# Side-chain replacements in a minibinder against an Arcobacter porin

The binder covered a largely hydrophobic surface of a porin family protein from Arcobacter, made up of the faces of several β-strands and an adjoining N-terminal helix. All structures and binding effects were computed and would need confirmation by experiment.

Target sequence: MKKLALVAFSVSTLLLSNVSAKETLTDIHLVGISSTAANIDSKEIGIGYGVSLYLDNSIFWGVSFDFSGGKLDNSEIKIDNKSTNKNDNIYTAGADFKLGYALFDNKLALYGIGSGIYQSIGGIDGAGLGYGAGVDYRITNNIALNLEYKTYSMTSNYGDYDYDRVSSGIKYNFK

Starting design, 72 residues: QEEVMAKLAEVQKKVEETDDKKLQVKFVFILMLFLMNTPQGGSEESYEFIMELLNDLEEELDEEEDDEERNQ

The two are predicted to dock like this:
């Protein structure tokens, strides 16, 4: 897909031309996740590390790395009519790009997400690209509430599958 | 950093030509790592590491292209 590459180049160009950030935050975040992998529901807990730049024109962008793990609700996973899972664990490692709009002195942020993940579902390894949307709401100078939805098109040695998640949690912002 | 951006653009074009999602995700991880270092100004060591990752990815992409030609 050429769109990923164009977005990446455009973002890099914007960063070089726009050095003036109104506010830069580094965060650690902890989230609870309700997800569906290969049509099997799952629950995960995730942790991540991110950086957000809030610009003078109310635009912000950010990046994060996230890692999550949890349990699938069912013992059998079928990908392309093949049931080969050996366990009910799910693990996900991802990298996200976020671009959005900040309101009320950066207290509320609404954003779109572009993302890539590596994942293990039931011992089956997958990789995929996805997109989503999210919102951050600061309740203090250092603590924000977070809500995200992301959907991914995944591939594995056993074929393609879908992965969707809704997550909510808390960011601790510093600097 | 200018060197890293030029390499990113070069590798990006090869990533656009592949159907291998594992390599596409690897590029996404490398790109996000680069962007994460941008607000701090980045260290020379961090940019050297990113360049190494990009060179490794380019080698994997070149190997994929060569295999495709042989199967041609």
């Amino acid at each position: 897909m050429k769109k990923l590459a164009l977005v990446a180049f455009s973002v890099s160009t914007l960063l070089l031309s726009n050095v003036s950030a109104k506010e830069t935050l580094t965060d650690i975040h902890l989230v609870g996740i309700s997800s569906t992998a290969a049509n099997i529901d799952s629950k995960e807990i995730g942790i991540g590390y991110g950086v957000s730049l809030y610009l003078d024109n109310s635009i912000f962008w950010g990046v994060s790395f996230d890692f999550s793990g949890g349990k699938l609700d069912n013992s059998e996973i079928k990908i392309d009519n093949k049931s080969t899972n050996k366990n009910d664990n799910i693990y996900t490692a991802g990298a996200d790009f976020k671009l959005g709009y900040a309101l009320f002195d950066n207290k509320l942020a609404l954003y779109g997400i572009g993302s890539g993940i590596y994942q293990s579902i039931g011992g089956i390894d997958g990789a995929g690209l996805g997109y989503g949307a999210g919102v951050d709401y600061r309740i203090t100078n250092n603590i924000a509430l977070n809500l995200e939805y992301k959907t991914y098109s995944m591939t594995s040695n056993y074929g393609d599958y879908d992965y969707d998640r809704v997550s909510s949690g808390i960011k601790y912002n510093f600097k | 950093q200018e060197e890293v951006m030029a390499k990113l653009a070069e590798v990006q074009k090869k990533v656009e030509e592949t159907d291998d999602k594992k390599l596409q995700v690897k590029f996404v991880f490398i790109l996000m790592l680069f962007l994460m270092n941008t607000p701090q100004g980045g260290s020379e060591e961090s940019y050297e590491f990113i360049m190494e990752l990009l060179n490794d990815l380019e080698e994997e992409l070149d190997e994929e292209e060569d295999d495709e030609e042989r199967n041609q």

The binder's second helix lay across the target's strands and supplied most of the contacts. Every replacement was made in the binder, and each mutant was built from and compared with the current lead, initially the starting design.

## 1. Leu33 to Phe and Pro39 to Ala

Predicted affinity after these replacements stood above that of the starting design. Both positions, in the second helix, kept their target partners: Phe65 for residue 33 and Leu53 for residue 39. Binder Gln40 gained a hydrogen bond to target Tyr49 and a contact with target Val51. Phenylalanine may suit its aromatic neighbor, and removing proline may have relaxed the helix, but the effects were not separated. This mutant became the current lead.

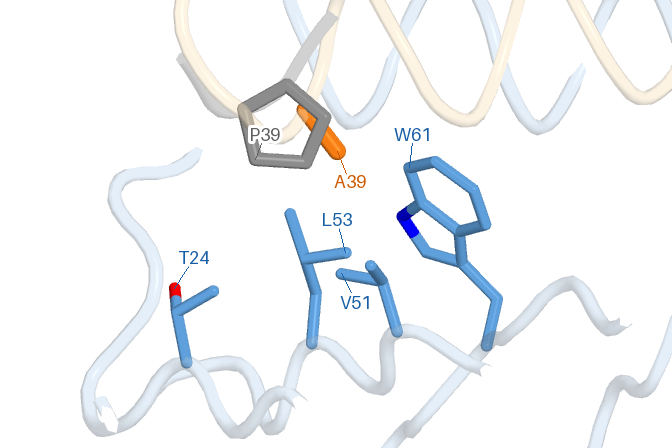
Pro39 to Ala near target Val51, Leu53 and Trp61, with the old side chain gray, the new one orange and target residues blue. Here and below, any dashes link polar atoms that lie close in one sampled model; only those that persist from model to model count as bonds in the text.

## 2. Val25 to Tyr and Leu31 to Tyr

This pair was a large loss for predicted binding and was discarded. No reliable bound structure emerged. Val25 had rested against the target strands from Gly116 to Tyr118 and at Gly128 and Leu129, whereas Leu31 had no persistent partner. Glycines let a helix approach closely, so tyrosine at position 25 may have been too bulky.

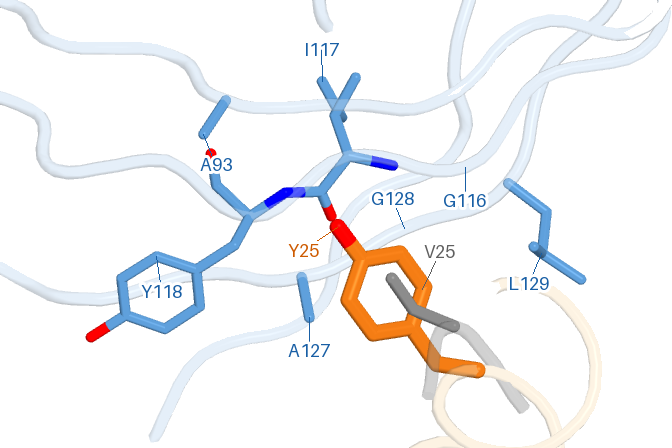
Val25 to Tyr beside target Gly116, Tyr118, Gly128 and Leu129.

## 3. Gln12 to Ser and Leu35 to Val

Modeling suggested that the binder lost much of its affinity upon these replacements, and the lead was kept. Ser12, in the first helix, acquired contacts with target Leu4 and Ala5. Val35 retained leucine's target partners Trp61, Val63 and Phe97 and added Val11 and Leu15, while binder Ala39 left target Leu53. The contacts did not readily explain the loss, although β-branched valine generally suits helices less well than leucine.

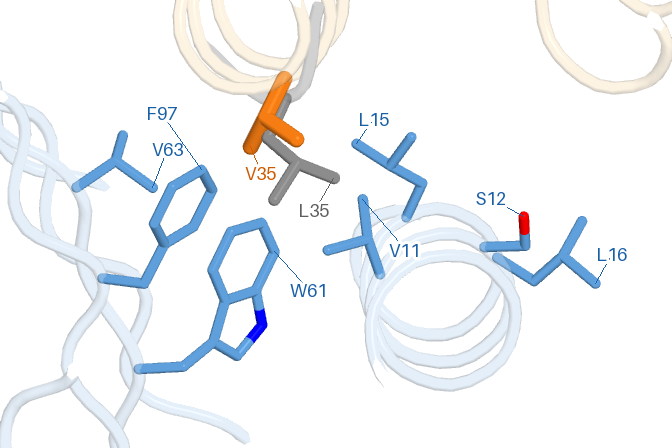
Leu35 to Val among target Val11, Leu15, Trp61, Val63 and Phe97.

## 4. Lys21 to Arg and Leu35 to Lys

Introducing these replacements was predicted to leave binding about intact, so the lead stayed. Arg21, early in the second helix, preserved the hydrogen bond to the target's Ser153 backbone and extended over Ala127 to Leu129. Lys35 lost target Trp61 but kept Val63 and Phe97, met Leu14 and hydrogen-bonded to Thr13. Its long aliphatic stem may have substituted for leucine while its amine found a polar partner.

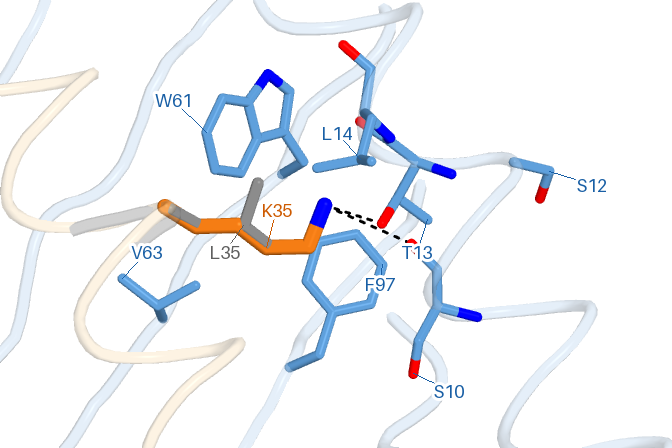
Leu35 to Lys near target Thr13, Leu14, Val63 and Phe97.

## 5. Lys22 to Arg and Leu35 to Val

Grafting this pair onto the current lead greatly loosened its modeled grip, and it was dropped. Arg22 kept the backbone hydrogen bond to target Tyr118 but no longer lay against that residue. Val35 held only target Val63, and binder Ala39 again left target Leu53. A second large loss with Val35 implicated the shorter, branched side chain, though it was never tested alone.

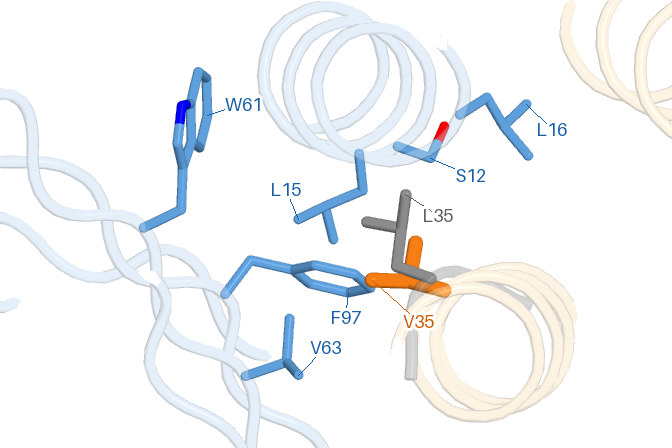
Leu35 to Val beside target Trp61, Val63 and Phe97.

## 6. Val25 to Met, Val28 to Ala and Gln40 to Val

With these replacements applied, predicted binding was sharply reduced, and the lead was retained. The complex could not be modeled reliably. Methionine lengthened the closely fitted residue 25, alanine shortened a residue that had only grazed target Ala95, Gly116 and Leu129, and valine could not reproduce Gln40's hydrogen bond to target Tyr49. Crowding at position 25 was again plausible but unproven.

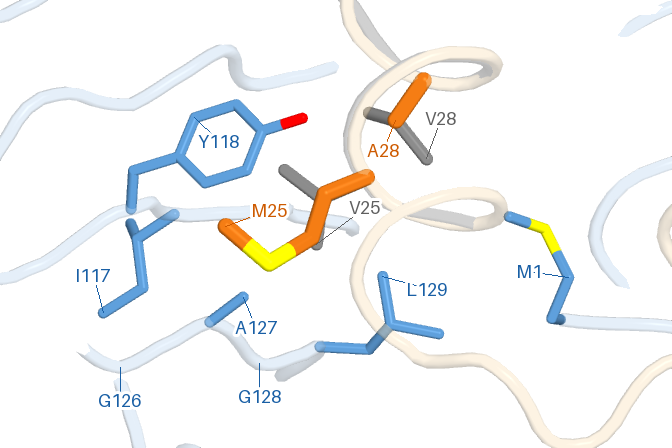
Val25 to Met and Val28 to Ala, overlaid on the earlier design's pose, near target Tyr118, Gly128 and Leu129.

## 7. Val15 to Ala, Thr38 to Val and Glu65 to Leu

Computed affinity for this mutant exceeded that of the current lead, which it replaced. None of the original residues had a persistent target contact. Ala15, in the first helix, now brushed target Leu4, Val38 brushed target Leu15, and Leu65, in the third helix, remained uninvolved. Binder Glu16, Lys21 and Ala39 gained contacts with target Ala5, Gly128 and Val51, respectively. The benefit may have come indirectly, through better seating of the helices.

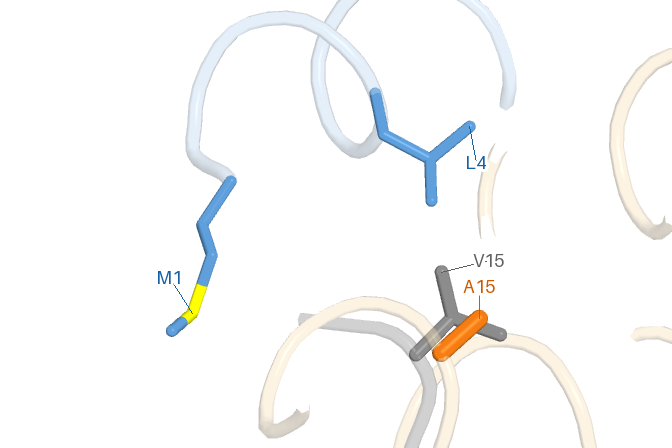
Val15 to Ala near target Met1 and Leu4.

## 8. Phe27 to Arg and Leu35 to Phe

These replacements amounted to a loss for modeled binding and were not kept. Arg27, in the second helix, gave up phenylalanine's contact with target Leu4, a poor partner for a charged group. Phe35 stayed with target Trp61, Val63 and Phe97 but lost Val11 and Leu15. Both changes thus reduced contact with the target's helix, a possible cause of the decline.

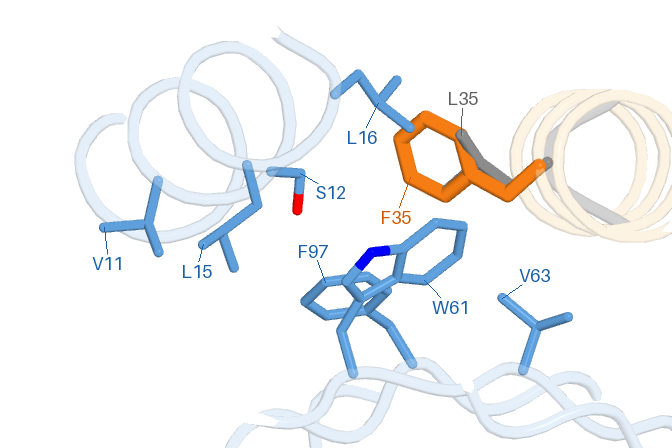
Leu35 to Phe among target Val11, Leu15, Trp61, Val63 and Phe97.

## 9. Lys21 to Thr and Tyr47 to Phe

Modeling indicated that the binder retained its affinity, and the lead was unchanged. Thr21 met the same target residues as lysine: Ala127, Gly128 and Thr155. Residue 47, in the third helix, had no lasting target contact in either form. Position 21 apparently required neither length nor positive charge.

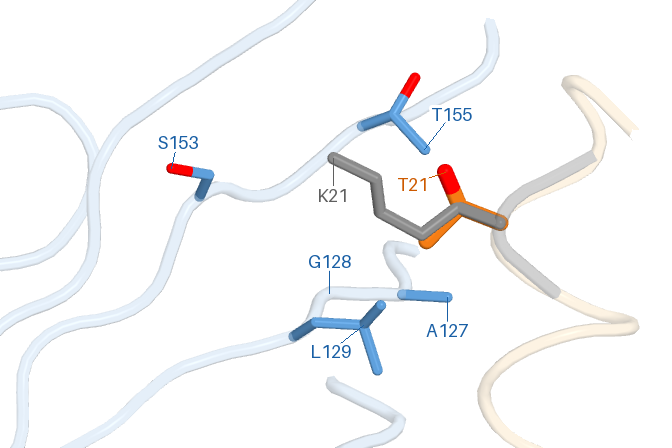
Lys21 to Thr beside target Ala127, Gly128 and Thr155.

## 10. Glu16 to Asp, Val28 to Arg and Phe33 to Trp

Introducing these replacements was predicted to lower binding greatly, and they were discarded. No dependable bound arrangement was found. Glu16 had touched target Leu4 and Ala5, Val28 had skimmed target Leu4, Ala95, Gly116 and Leu129, and Phe33 had met target Phe65. Arginine's charge in nonpolar surroundings or tryptophan's bulk could have disrupted the fit, and aspartate is a weak helix former.

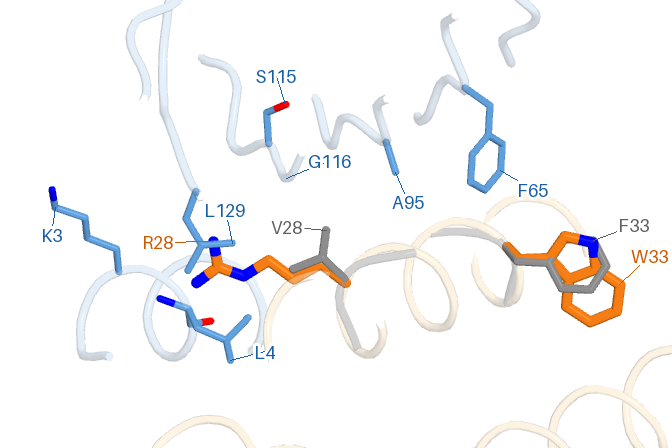
Val28 to Arg and Phe33 to Trp, overlaid on the earlier design's pose, near target Leu4, Phe65, Ala95 and Leu129.

## 11. Glu16 to Ile and Thr18 to Met

Adding this pair loosened the current lead's predicted grip, so it was not carried forward. Residue 16 exchanged target Leu4 and Ala5 for Lys2 and Leu6, and binder Lys21 lost target Gly128. Residue 18, in the loop after the first helix, made no stable target contact before or after. These peripheral shifts offered no clear explanation.

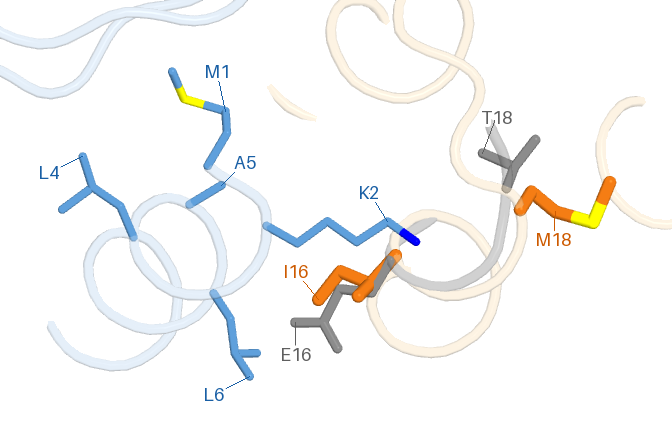
Glu16 to Ile and Thr18 to Met near target Lys2, Leu4, Ala5 and Leu6.

## 12. Phe27 to Ile and Met32 to Trp

With both replacements applied, computed binding was far weaker, and the lead stayed. Ile27 only grazed target Leu4. Met32, at the center of the interface, had spanned target Val63, Phe65 and Ala95 to Phe97. Tryptophan reached the target's Ser64 backbone with a hydrogen bond but lost Asp96 and Phe97. Binder Gln24 and Phe33 also lost target Leu129 and Phe65, respectively, suggesting that the rigid ring displaced the helix.

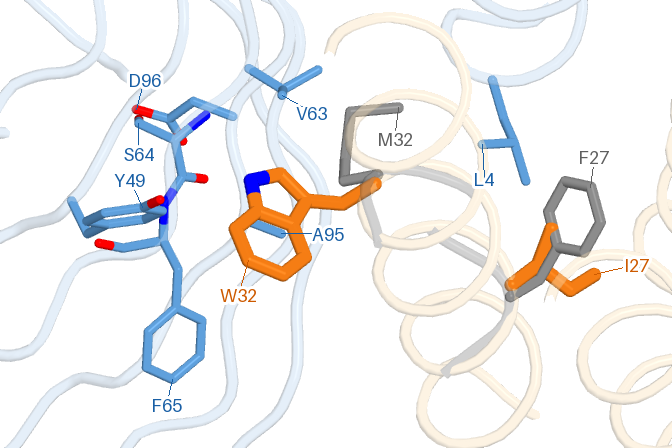
Met32 to Trp and Phe27 to Ile near target Leu4, Val63, Ser64, Phe65 and Ala95.

## 13. Met5 to Asn and Ala15 to Ile

Predicted affinity after these first-helix replacements fell below that of the current lead, which was kept. The shorter, polar Asn5 lost methionine's contact with target Leu15. Ile15 engaged target Leu4 more fully than alanine had, but binder Phe27 lost that same partner and binder Glu16 lost target Ala5. The larger residue may have intruded on its neighbors.

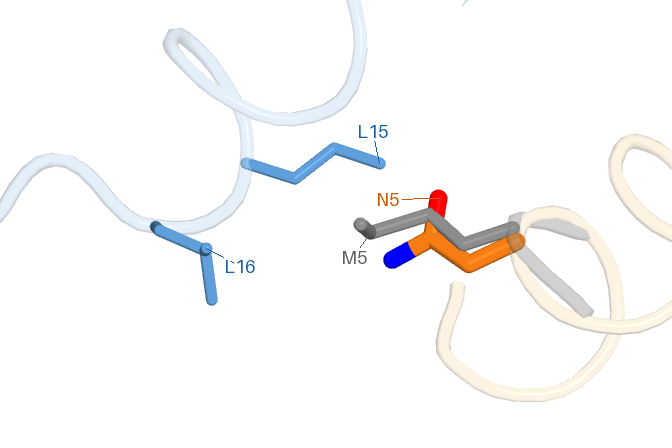
Met5 to Asn near target Leu15 and Leu16.

## 14. Glu16 to Ala and Lys22 to His

This pair was essentially neutral for predicted binding and was not adopted. Ala16 gave up target Leu4 and Ala5. His22 lay against target Tyr118 instead of Ala127 and preserved the hydrogen bond to Tyr118. Because that bond came from the binder's backbone, it did not require lysine.

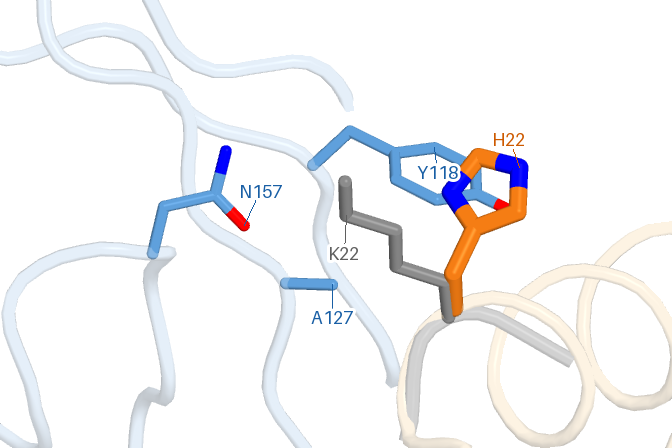
Lys22 to His beside target Tyr118, Ala127 and Asn157.

## 15. Glu16 to Leu and Met32 to Ala

Modeling suggested that affinity was largely retained, and the lead was unchanged. Leu16 kept only target Leu4. Ala32 still touched target Phe65 and Phe97 but lost Val63, Ala95 and Asp96. Despite its central location, position 32 seemed to tolerate shrinking better than enlargement, unless Leu16 masked a cost.

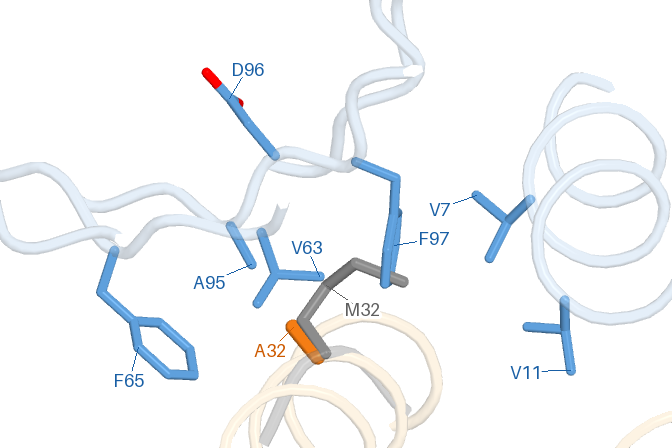
Met32 to Ala over target Val63, Phe65, Ala95 and Phe97.

## 16. Ala15 to Asn, Leu31 to Ile and Gln40 to Ala

Introducing these replacements was expected to lower binding, and they were dropped. Asn15 lost its light contact with target Leu4, which Ile31 now engaged in place of leucine's faint contacts with target Ala8 and Val11. Ala40 stayed against target Val51 but forfeited the hydrogen bonds to Thr26 and Tyr49. Losing that polar anchor was a plausible contributor.

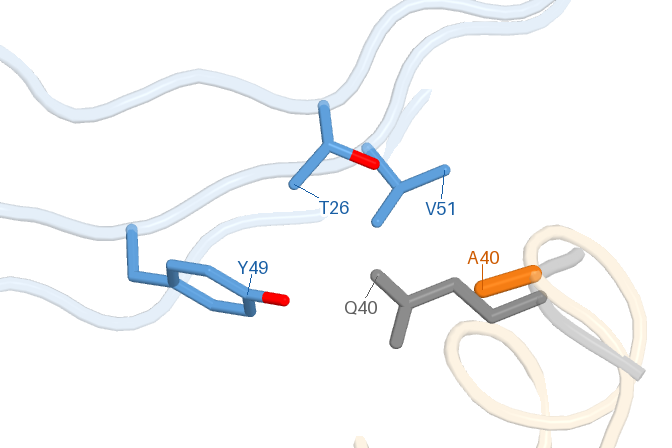
Gln40 to Ala beside target Thr26, Tyr49 and Val51.

## 17. Glu16 to Val, Glu17 to Lys and Lys22 to His

Grafting these onto the current lead left its modeled grip about the same, and the lead stood. Val16 lost target Leu4 and Ala5, the charge reversal at position 17 produced no lasting contact, and His22 again lay against target Tyr118 with its backbone hydrogen bond intact. Glu16's contacts once more appeared dispensable.

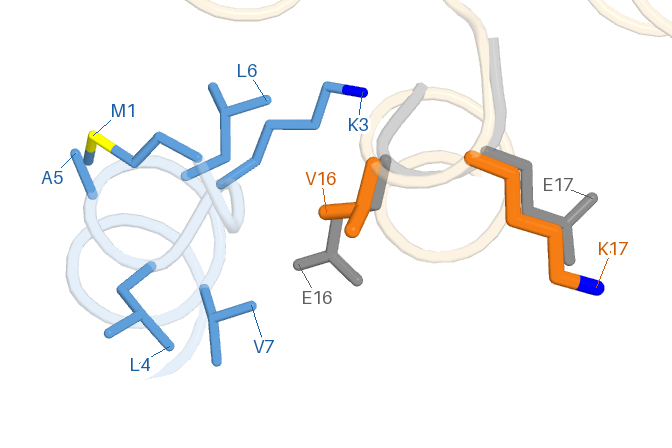
Glu16 to Val and Glu17 to Lys near target Lys3, Leu4 and Ala5.

## Final design and target preferences

The best design was mutant 7, predicted to bind far better than the start, with a confidently modeled interface. It carried Val15 to Ala, Leu33 to Phe, Thr38 to Val, Pro39 to Ala and Glu65 to Leu.

Final sequence: QEEVMAKLAEVQKKAEETDDKKLQVKFVFILMFFLMNVAQGGSEESYEFIMELLNDLEEELDEELDDEERNQ

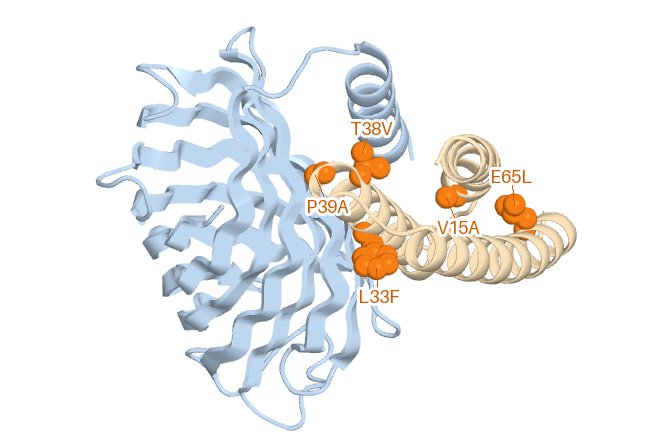
The final complex, with the target pale blue, the binder pale orange and side chains that differ from the start as orange spheres.

The predictions favored a hydrophobic helix fitted closely to the target's strands, although every mutant combined replacements and single-position preferences remained inferences. The binder's core comprised compact Val25 over target Gly116 and Gly128, aromatic Phe29 (never varied) and Phe33 against target Phe65, and flexible Met32 and Met36 (also never varied) around target Val63. Binder position 35 favored leucine against target Val63 and Phe97, with lysine tolerated. Binder Phe27 suited target Leu4, and alanine suited binder positions 15 and 39.

Polar anchors flanked this core: the binder's backbone at positions 22 and 26 bonded to target Tyr118, and binder Gln40 bonded to target Thr26 and Tyr49. Binder positions 16 and 21 accepted varied side chains, and position 22 accepted histidine. The predictions argued against larger residues at binder positions 15 and 25, tryptophan at 32, valine or phenylalanine at 35, arginine at 27 or 28, and removal of the Gln40 amide.